Interviewer: The target is a transcriptional regulator from Companilactobacillus sp., possibly one domain of it: MIELSKRKLAYLEELYSDYTNINNLIATRVLELDHPWKQTDENIGGGRSSHISRPQEEIVIKRENDIRLQWLLKLQVAGDKAVEQFTDEQQRMYELKYLSNDYYDWEIVGDIMGCSHTSIYRKRYKFLELLGKQIGYC

The starting minibinder is: RRNRRRALRLFLRFLRAIHQDFILLVLNAYSTFRAKAAAQGGPESEEEYYKFQKLALELIQISNEAYKKAQRQAYRKAREEEENQ

A model of the two together, with the target as the first chain:
Amino acid sequence: MIELSKRKLAYLEELYSDYTNINNLIATRVLELDHPWKQTDENIGGGRSSHISRPQEEIVIKRENDIRLQWLLKLQVAGDKAVEQFTDEQQRMYELKYLSNDYYDWEIVGDIMGCSHTSIYRKRYKFLELLGKQIGYC
Amino acid sequence: RRNRRRALRLFLRFLRAIHQDFILLVLNAYSTFRAKAAAQGGPESEEEYYKFQKLALELIQISNEAYKKAQRQAYRKAREEEENQ
């Protein structure tokens, strides 16, 4: 069993945050791959003959090769699996920490749940571990 | 007790399915619009295509915020029902 480092725990918190917006992140990347969001100059040398070749095969290959999009799709699956495994307590932690727009730190989440600060950080570790297991951190 | 927990899970899956279907609808509508416009000599500037991309993303963001809100309300309602026993 591999223990999670402090940096991995912090990153897992970012991943849970991304997961709450995962479909938006995926859609944004899909649209960026089809039509770049902010294109400065799209060519290097003006006046060259251009070739228009954007068949559906090129779009599919571009999406399959895009490291960012493929990661987001894996995160979506990992997050779905983690959420399905939540205990009632972990569902409440998820709601308070990530679904509210109050931006509570963990100590405040603990206060709301009636947990000591030591207890909430132990529970935080277990909560983050669920997602960590789905992405291969442990 | 177990029936409430199972009902909550089913409802959350339902909310996720609606959210995902709406996003796919928006993406498909945008893709269809772009393909038709291109085939018919439609909008001539890339800025016009970027405007439609931005509108599609705004709709998706609205759906994401509604999805988050509906999840919070579902969790809260389930917790309140448990307390009323």

Every structure and outcome here is a computed prediction, not a laboratory measurement.

With the starting design as the template, is the binder variant S31R+R34K an upgrade or a downgrade?

Designer: Neither; it is predicted to be a sideways move, so the template stays. R31 gains a salt bridge with target D34 but approaches the target's positive R63, which may cancel the benefit. K34 keeps the hydrogen bond to target D34's backbone.

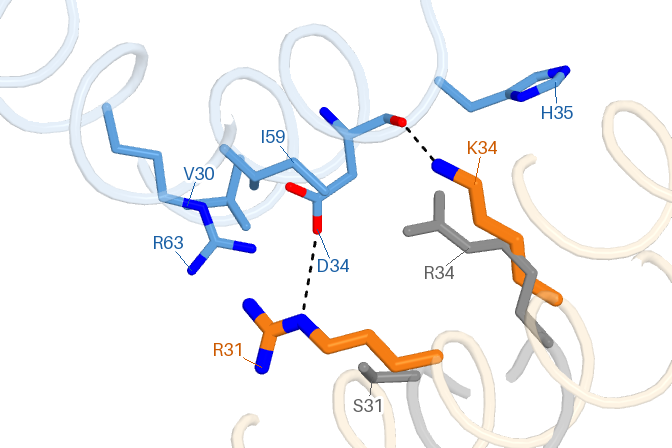
S31R+R34K near target D34, H35 and R63, with old side chains gray, new ones orange and target residues blue. Dashes in these pictures mark polar contacts in a single prediction; the text follows the consensus of the predictions, so the two can differ.

Interviewer: Briefly, what is the binding consequence of L27Y+Q53N?

Designer: A steep predicted decline. Y27 hydrogen-bonds to target D34 and R63 but gives up leucine's contact with target A27. The shorter N53 loses the hydrogen bond to target L31's backbone. Either replacement could be responsible.

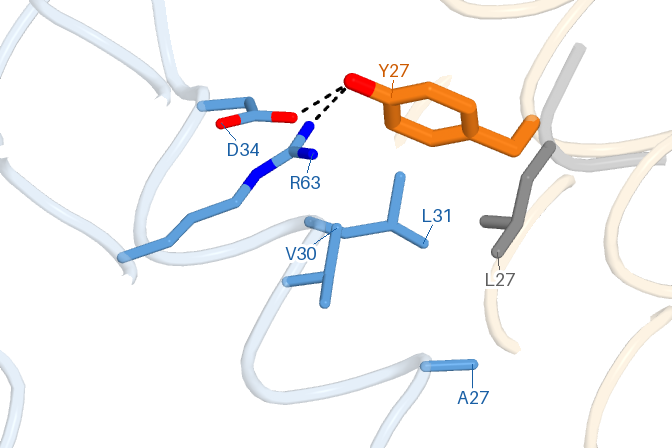
L27Y among target A27, L31, D34 and R63.

Interviewer: How does S31R+Y49I+Y50R alter recognition of the target?

Designer: Predicted recognition improves, and this becomes the template. R31 pairs with target D34, and I49 still rests against target H35. Position 50 trades contact with that histidine for hydrogen bonds to the backbone of target P36 and W37. Elsewhere, binder R76 gains a salt bridge with target E95. No single replacement can take the credit.

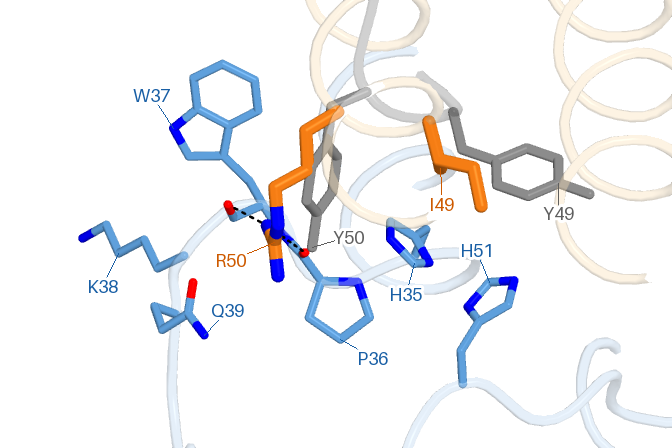
Y49I+Y50R beside target H35, P36 and W37.

Interviewer: E46D+N64D: keep or toss?

Designer: Toss; modelled binding worsens greatly. The shorter D46 loses the hydrogen bond to target H35. D64 stays against target N24 but loses its bond to target N21, perhaps because aspartate lacks asparagine's hydrogen-bond donor.

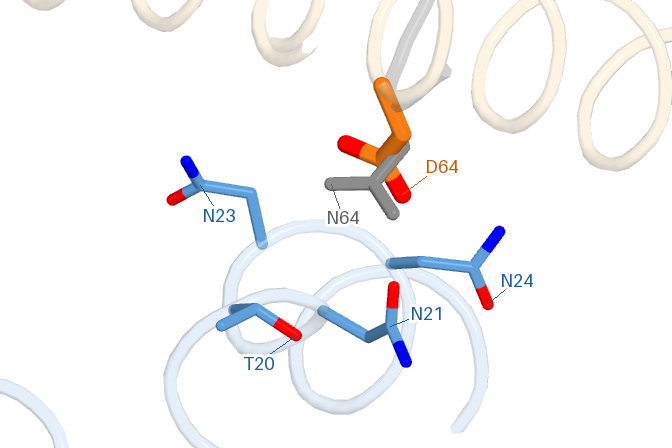
N64D near target N21 and N24.

Interviewer: Would R34L+E46L+K68G be preferred over the template?

Designer: No, the template is expected to bind far better. The old side chains hydrogen-bond to target D34, H35 and N21, respectively, which leucine and glycine offer no side-chain groups to do. The variant cannot be placed reliably, so its contacts are unknown.

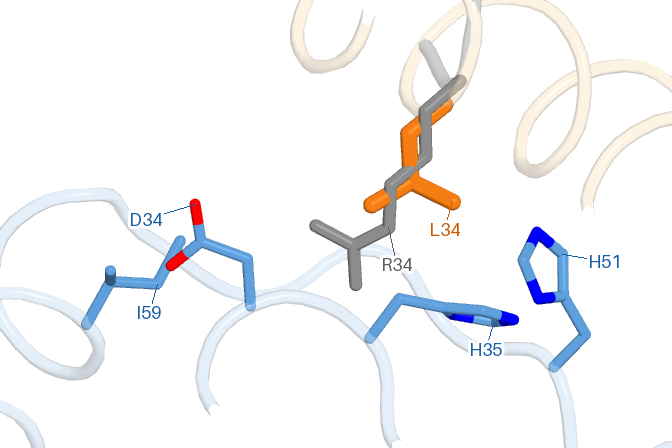
R34L overlaid on the template's pose, near target D34 and H35.

Interviewer: Does R34W+I49V+R79S damage binding?

Designer: It does; predicted binding suffers. W34 lies against target D34, H35 and I59 but forfeits the backbone hydrogen bond. The smaller V49 loses steady contact with target H35, and S79 drops the salt bridge with target E95.

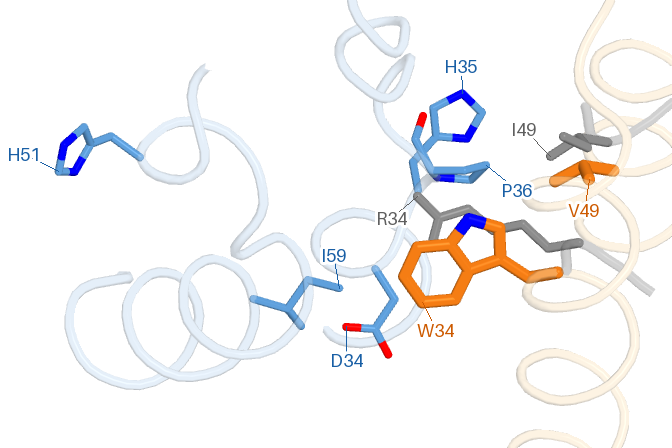
R34W+I49V around target D34, H35 and I59.

Interviewer: Is Y30F+S63G an upgrade or a downgrade?

Designer: Neither, by prediction. F30 keeps tyrosine's contact with target L31 and adds target H35, suggesting the hydroxyl is dispensable. Binder position 63 has no steady target contact before or after.

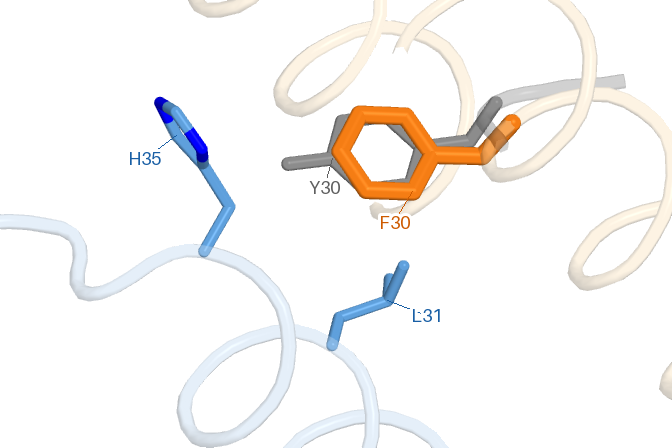
Y30F beside target L31 and H35.

Interviewer: Sum up the binding consequence of I23K+Q53N+N64I.

Designer: A large computed decline. In the template, I23 touches target N23, Q53 bonds to the backbone of target L31 and H35, and N64 bonds to target N21. Adding charge, shortening reach and removing an amide could each disrupt these, but there is no trustworthy pose to say which.

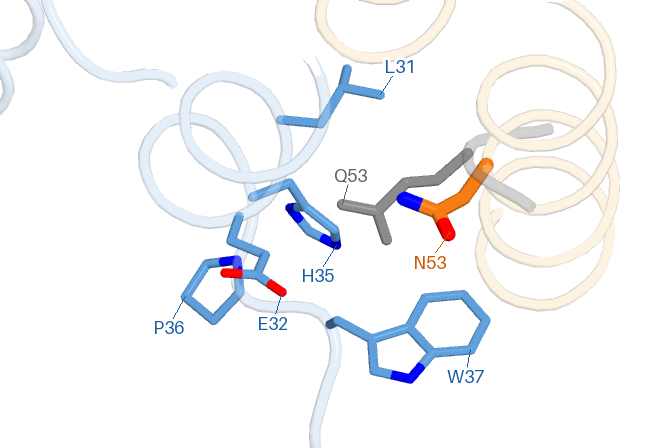
Q53N overlaid on the template's pose, near target L31, H35 and W37.

Interviewer: How does L27Y+N64D alter recognition?

Designer: Predicted recognition worsens sharply. The template's L27 sits against target L31, and its N64 bonds to target N21; the variant's placement is too uncertain to compare. Both replacements also appear in earlier losing variants, though never alone.

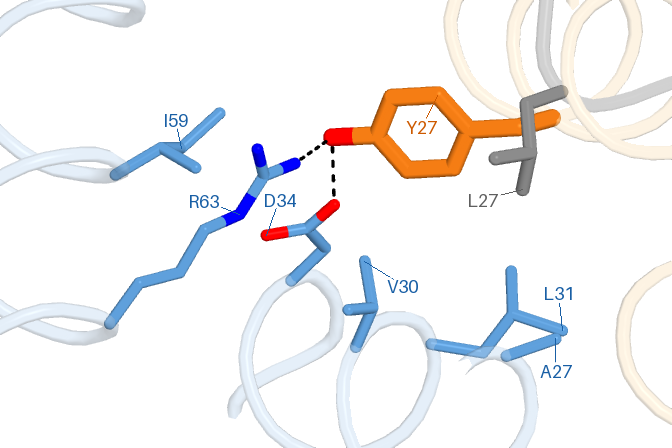
L27Y near target V30, L31 and D34.

Interviewer: R16K+N64Y: keep or toss?

Designer: Toss; expected binding is far worse. K16 preserves the salt bridge with target D80. The bulky Y64 hydrogen-bonds to target T20 instead of N21, and binder K68 loses its bond to that asparagine too. This suggests target N21 is an important anchor.

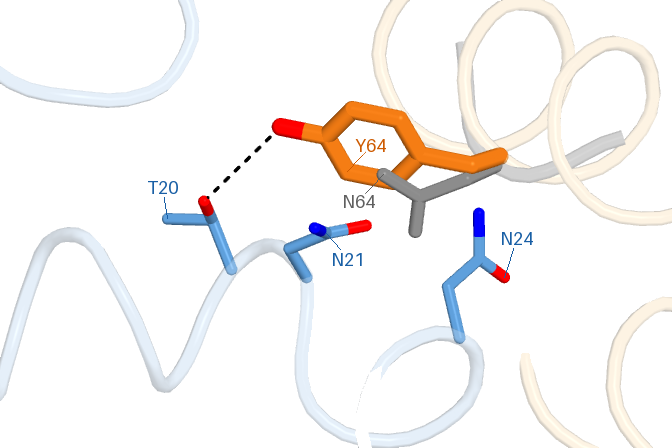
N64Y beside target T20, N21 and N24.

Interviewer: Would R5K+K68L be preferred over the template?

Designer: No, the template is predicted to bind better. K5 retains the salt bridge with target D88. L68 still touches target T20 but cannot hydrogen-bond to target N21, a plausible cost. Binder R72 and R76 also lose packing against target E95.

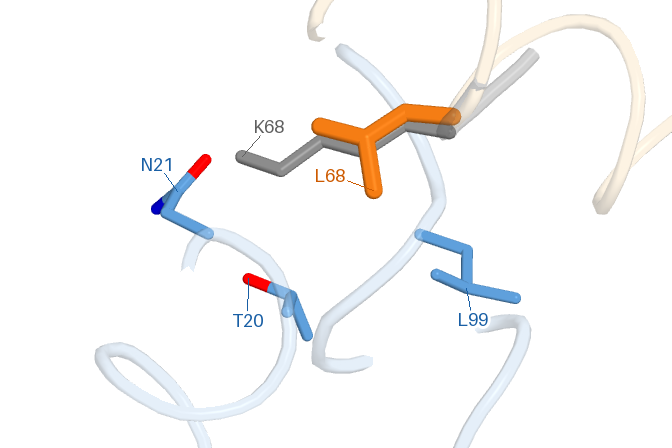
K68L near target T20, N21 and L99.

Interviewer: Assess whether R34K+A78Y damages binding.

Designer: It doesn't; modelled binding improves, making this the template. K34 preserves the bond to target D34's backbone. Where alanine has no steady contact, Y78 reaches target D88, lying against it and hydrogen-bonding to it. That added reach may explain the gain, though it is not tested alone.

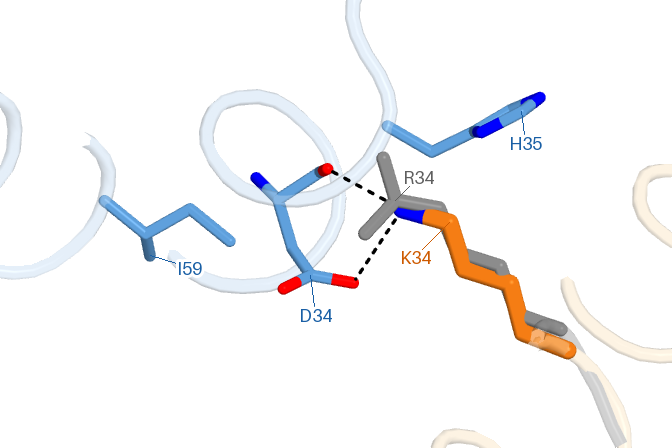
R34K near target D34, H35 and I59.

Interviewer: Is H19N+Y78L an upgrade or a downgrade?

Designer: A large predicted downgrade. N19 only grazes target N23, which histidine sits against, and L78 loses both of tyrosine's interactions with target D88. The salt bridge from binder R76 to target E95 also disappears.

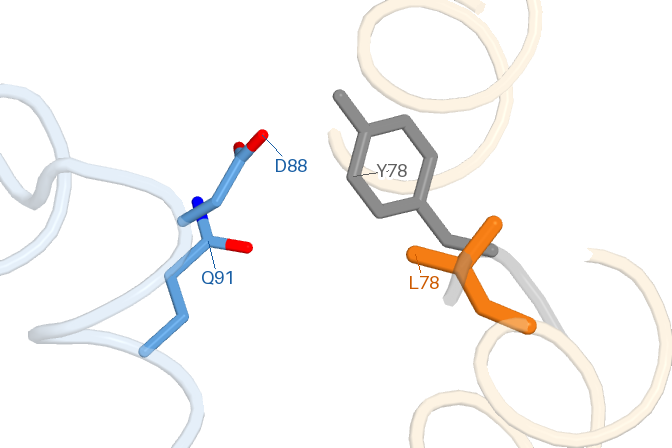
Y78L near target D88 and Q91.

Interviewer: What is the predicted binding consequence of K34I+R72K?

Designer: Decline. I34 touches target P36 but loses the bond to target D34's backbone. K72 keeps arginine's packing against target E95, L99 and S100, yet loses the bond to that leucine's backbone. Packing seems a poor substitute for these hydrogen bonds.

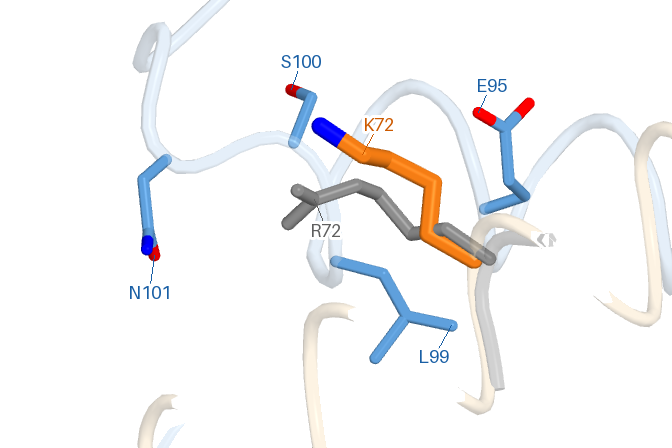
R72K beside target E95, L99 and S100.

Interviewer: How does R50I+E65I alter recognition?

Designer: Computed recognition is essentially unchanged, so the template stays. In this template R50 only brushes target H35, and I50 is similarly loose. I65 gives up just a glancing contact with target N101, so there is apparently little to lose.

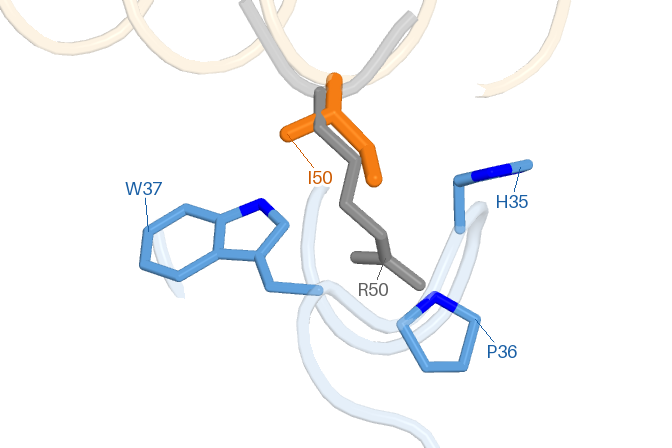
R50I near target H35, P36 and W37.

Interviewer: Y67Q+R72Y: keep or toss?

Designer: Toss; predicted binding falls steeply. Q67 loses a faint contact with target N23. Y72, like lysine there, keeps the packing but loses the bond to target L99's backbone. Binder R16 and K68 also lose their links to target D80 and N21, suggesting a wider disturbance.

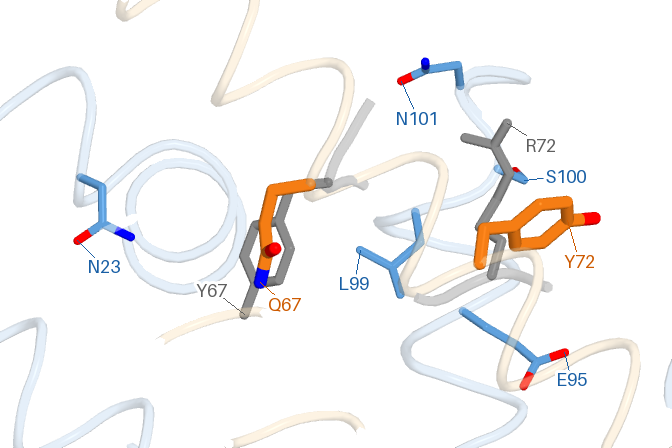
Y67Q+R72Y with target N23, E95, L99 and S100.

Interviewer: Would Y30F+I60L be preferred over the template?

Designer: Yes, it is expected to bind better and becomes the template. F30 again touches target L31 and H35, while L60 keeps target A27 and leaves target N24. Binder R9 gains a hydrogen bond to target E84's backbone, and binder H19 one to target N23. The earlier tie involving Y30F hints that I60L matters, but the backgrounds differ.

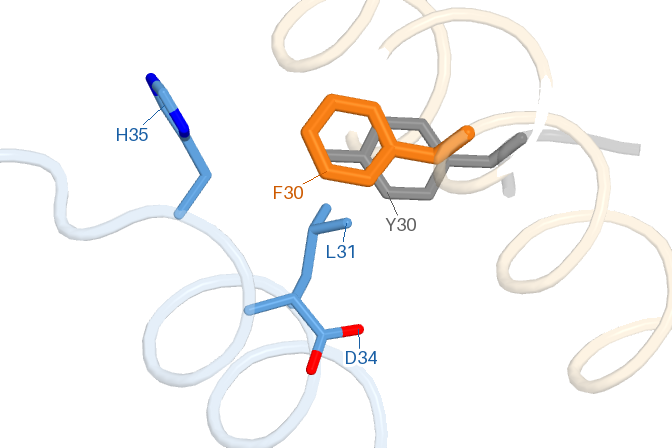
Y30F near target L31, D34 and H35.

Interviewer: Does Q20E+L57R damage binding?

Designer: It doesn't; predicted binding is stable, and the template stays. E20, like glutamine, only skims target N23 and Q76. R57 loses most of leucine's packing against target T28, L31 and W37, while binder A56 picks up target L31. The contacts don't fully explain the tie.

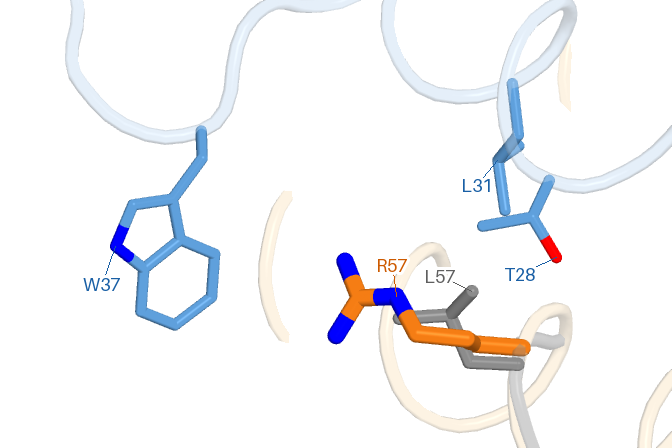
L57R beside target T28, L31 and W37.

Interviewer: Which design is best overall?

Designer: The one carrying Y30F+S31R+R34K+Y49I+Y50R+I60L+A78Y, predicted to bind far better than the start, with a confidently modelled interface: RRNRRRALRLFLRFLRAIHQDFILLVLNAFRTFKAKAAAQGGPESEEEIRKFQKLALELLQISNEAYKKAQRQAYRKYREEEENQ

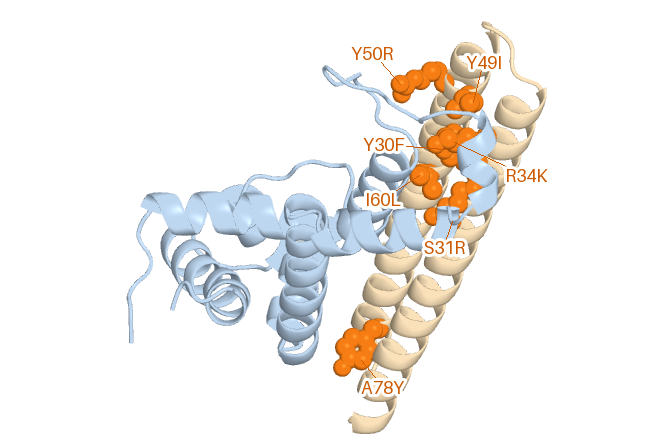
The final complex, with the target pale blue, the binder pale orange and side chains that differ from the start as orange spheres.

Interviewer: What does this target want from a binder?

Designer: The predictions favor two helices with a nonpolar patch surrounded by precisely placed polar contacts. Replacements always come in groups here, so each position's preference is an inference.

The patch uses binder I23, L27, F30 and L60 against target A27, V30 and L31, with binder I49 on target H35. Nearby, the predictions favor an amide at binder position 64 and lysine at 68, both bonding to target N21, and binder H19 against target N23.

They also favor long hydrogen-bond donors that reach the target's backbone: lysine or arginine at binder position 34, glutamine at 53 and arginine at 72. The target's acidic D80, E84, D88 and E95 are met by positive side chains at binder positions 16, 13, 5, 76 and 79, with binder Y78 adding a hydrogen bond to target D88.

The predictions disfavor variants that replace binder N64, shorten Q53, put tyrosine at 27, or lose the hydrogen bonds made from 34, 46, 68, 72 or 78, even when packing survives. Binder positions 20, 50, 57, 63 and 65 appear more tolerant of the replacements tried.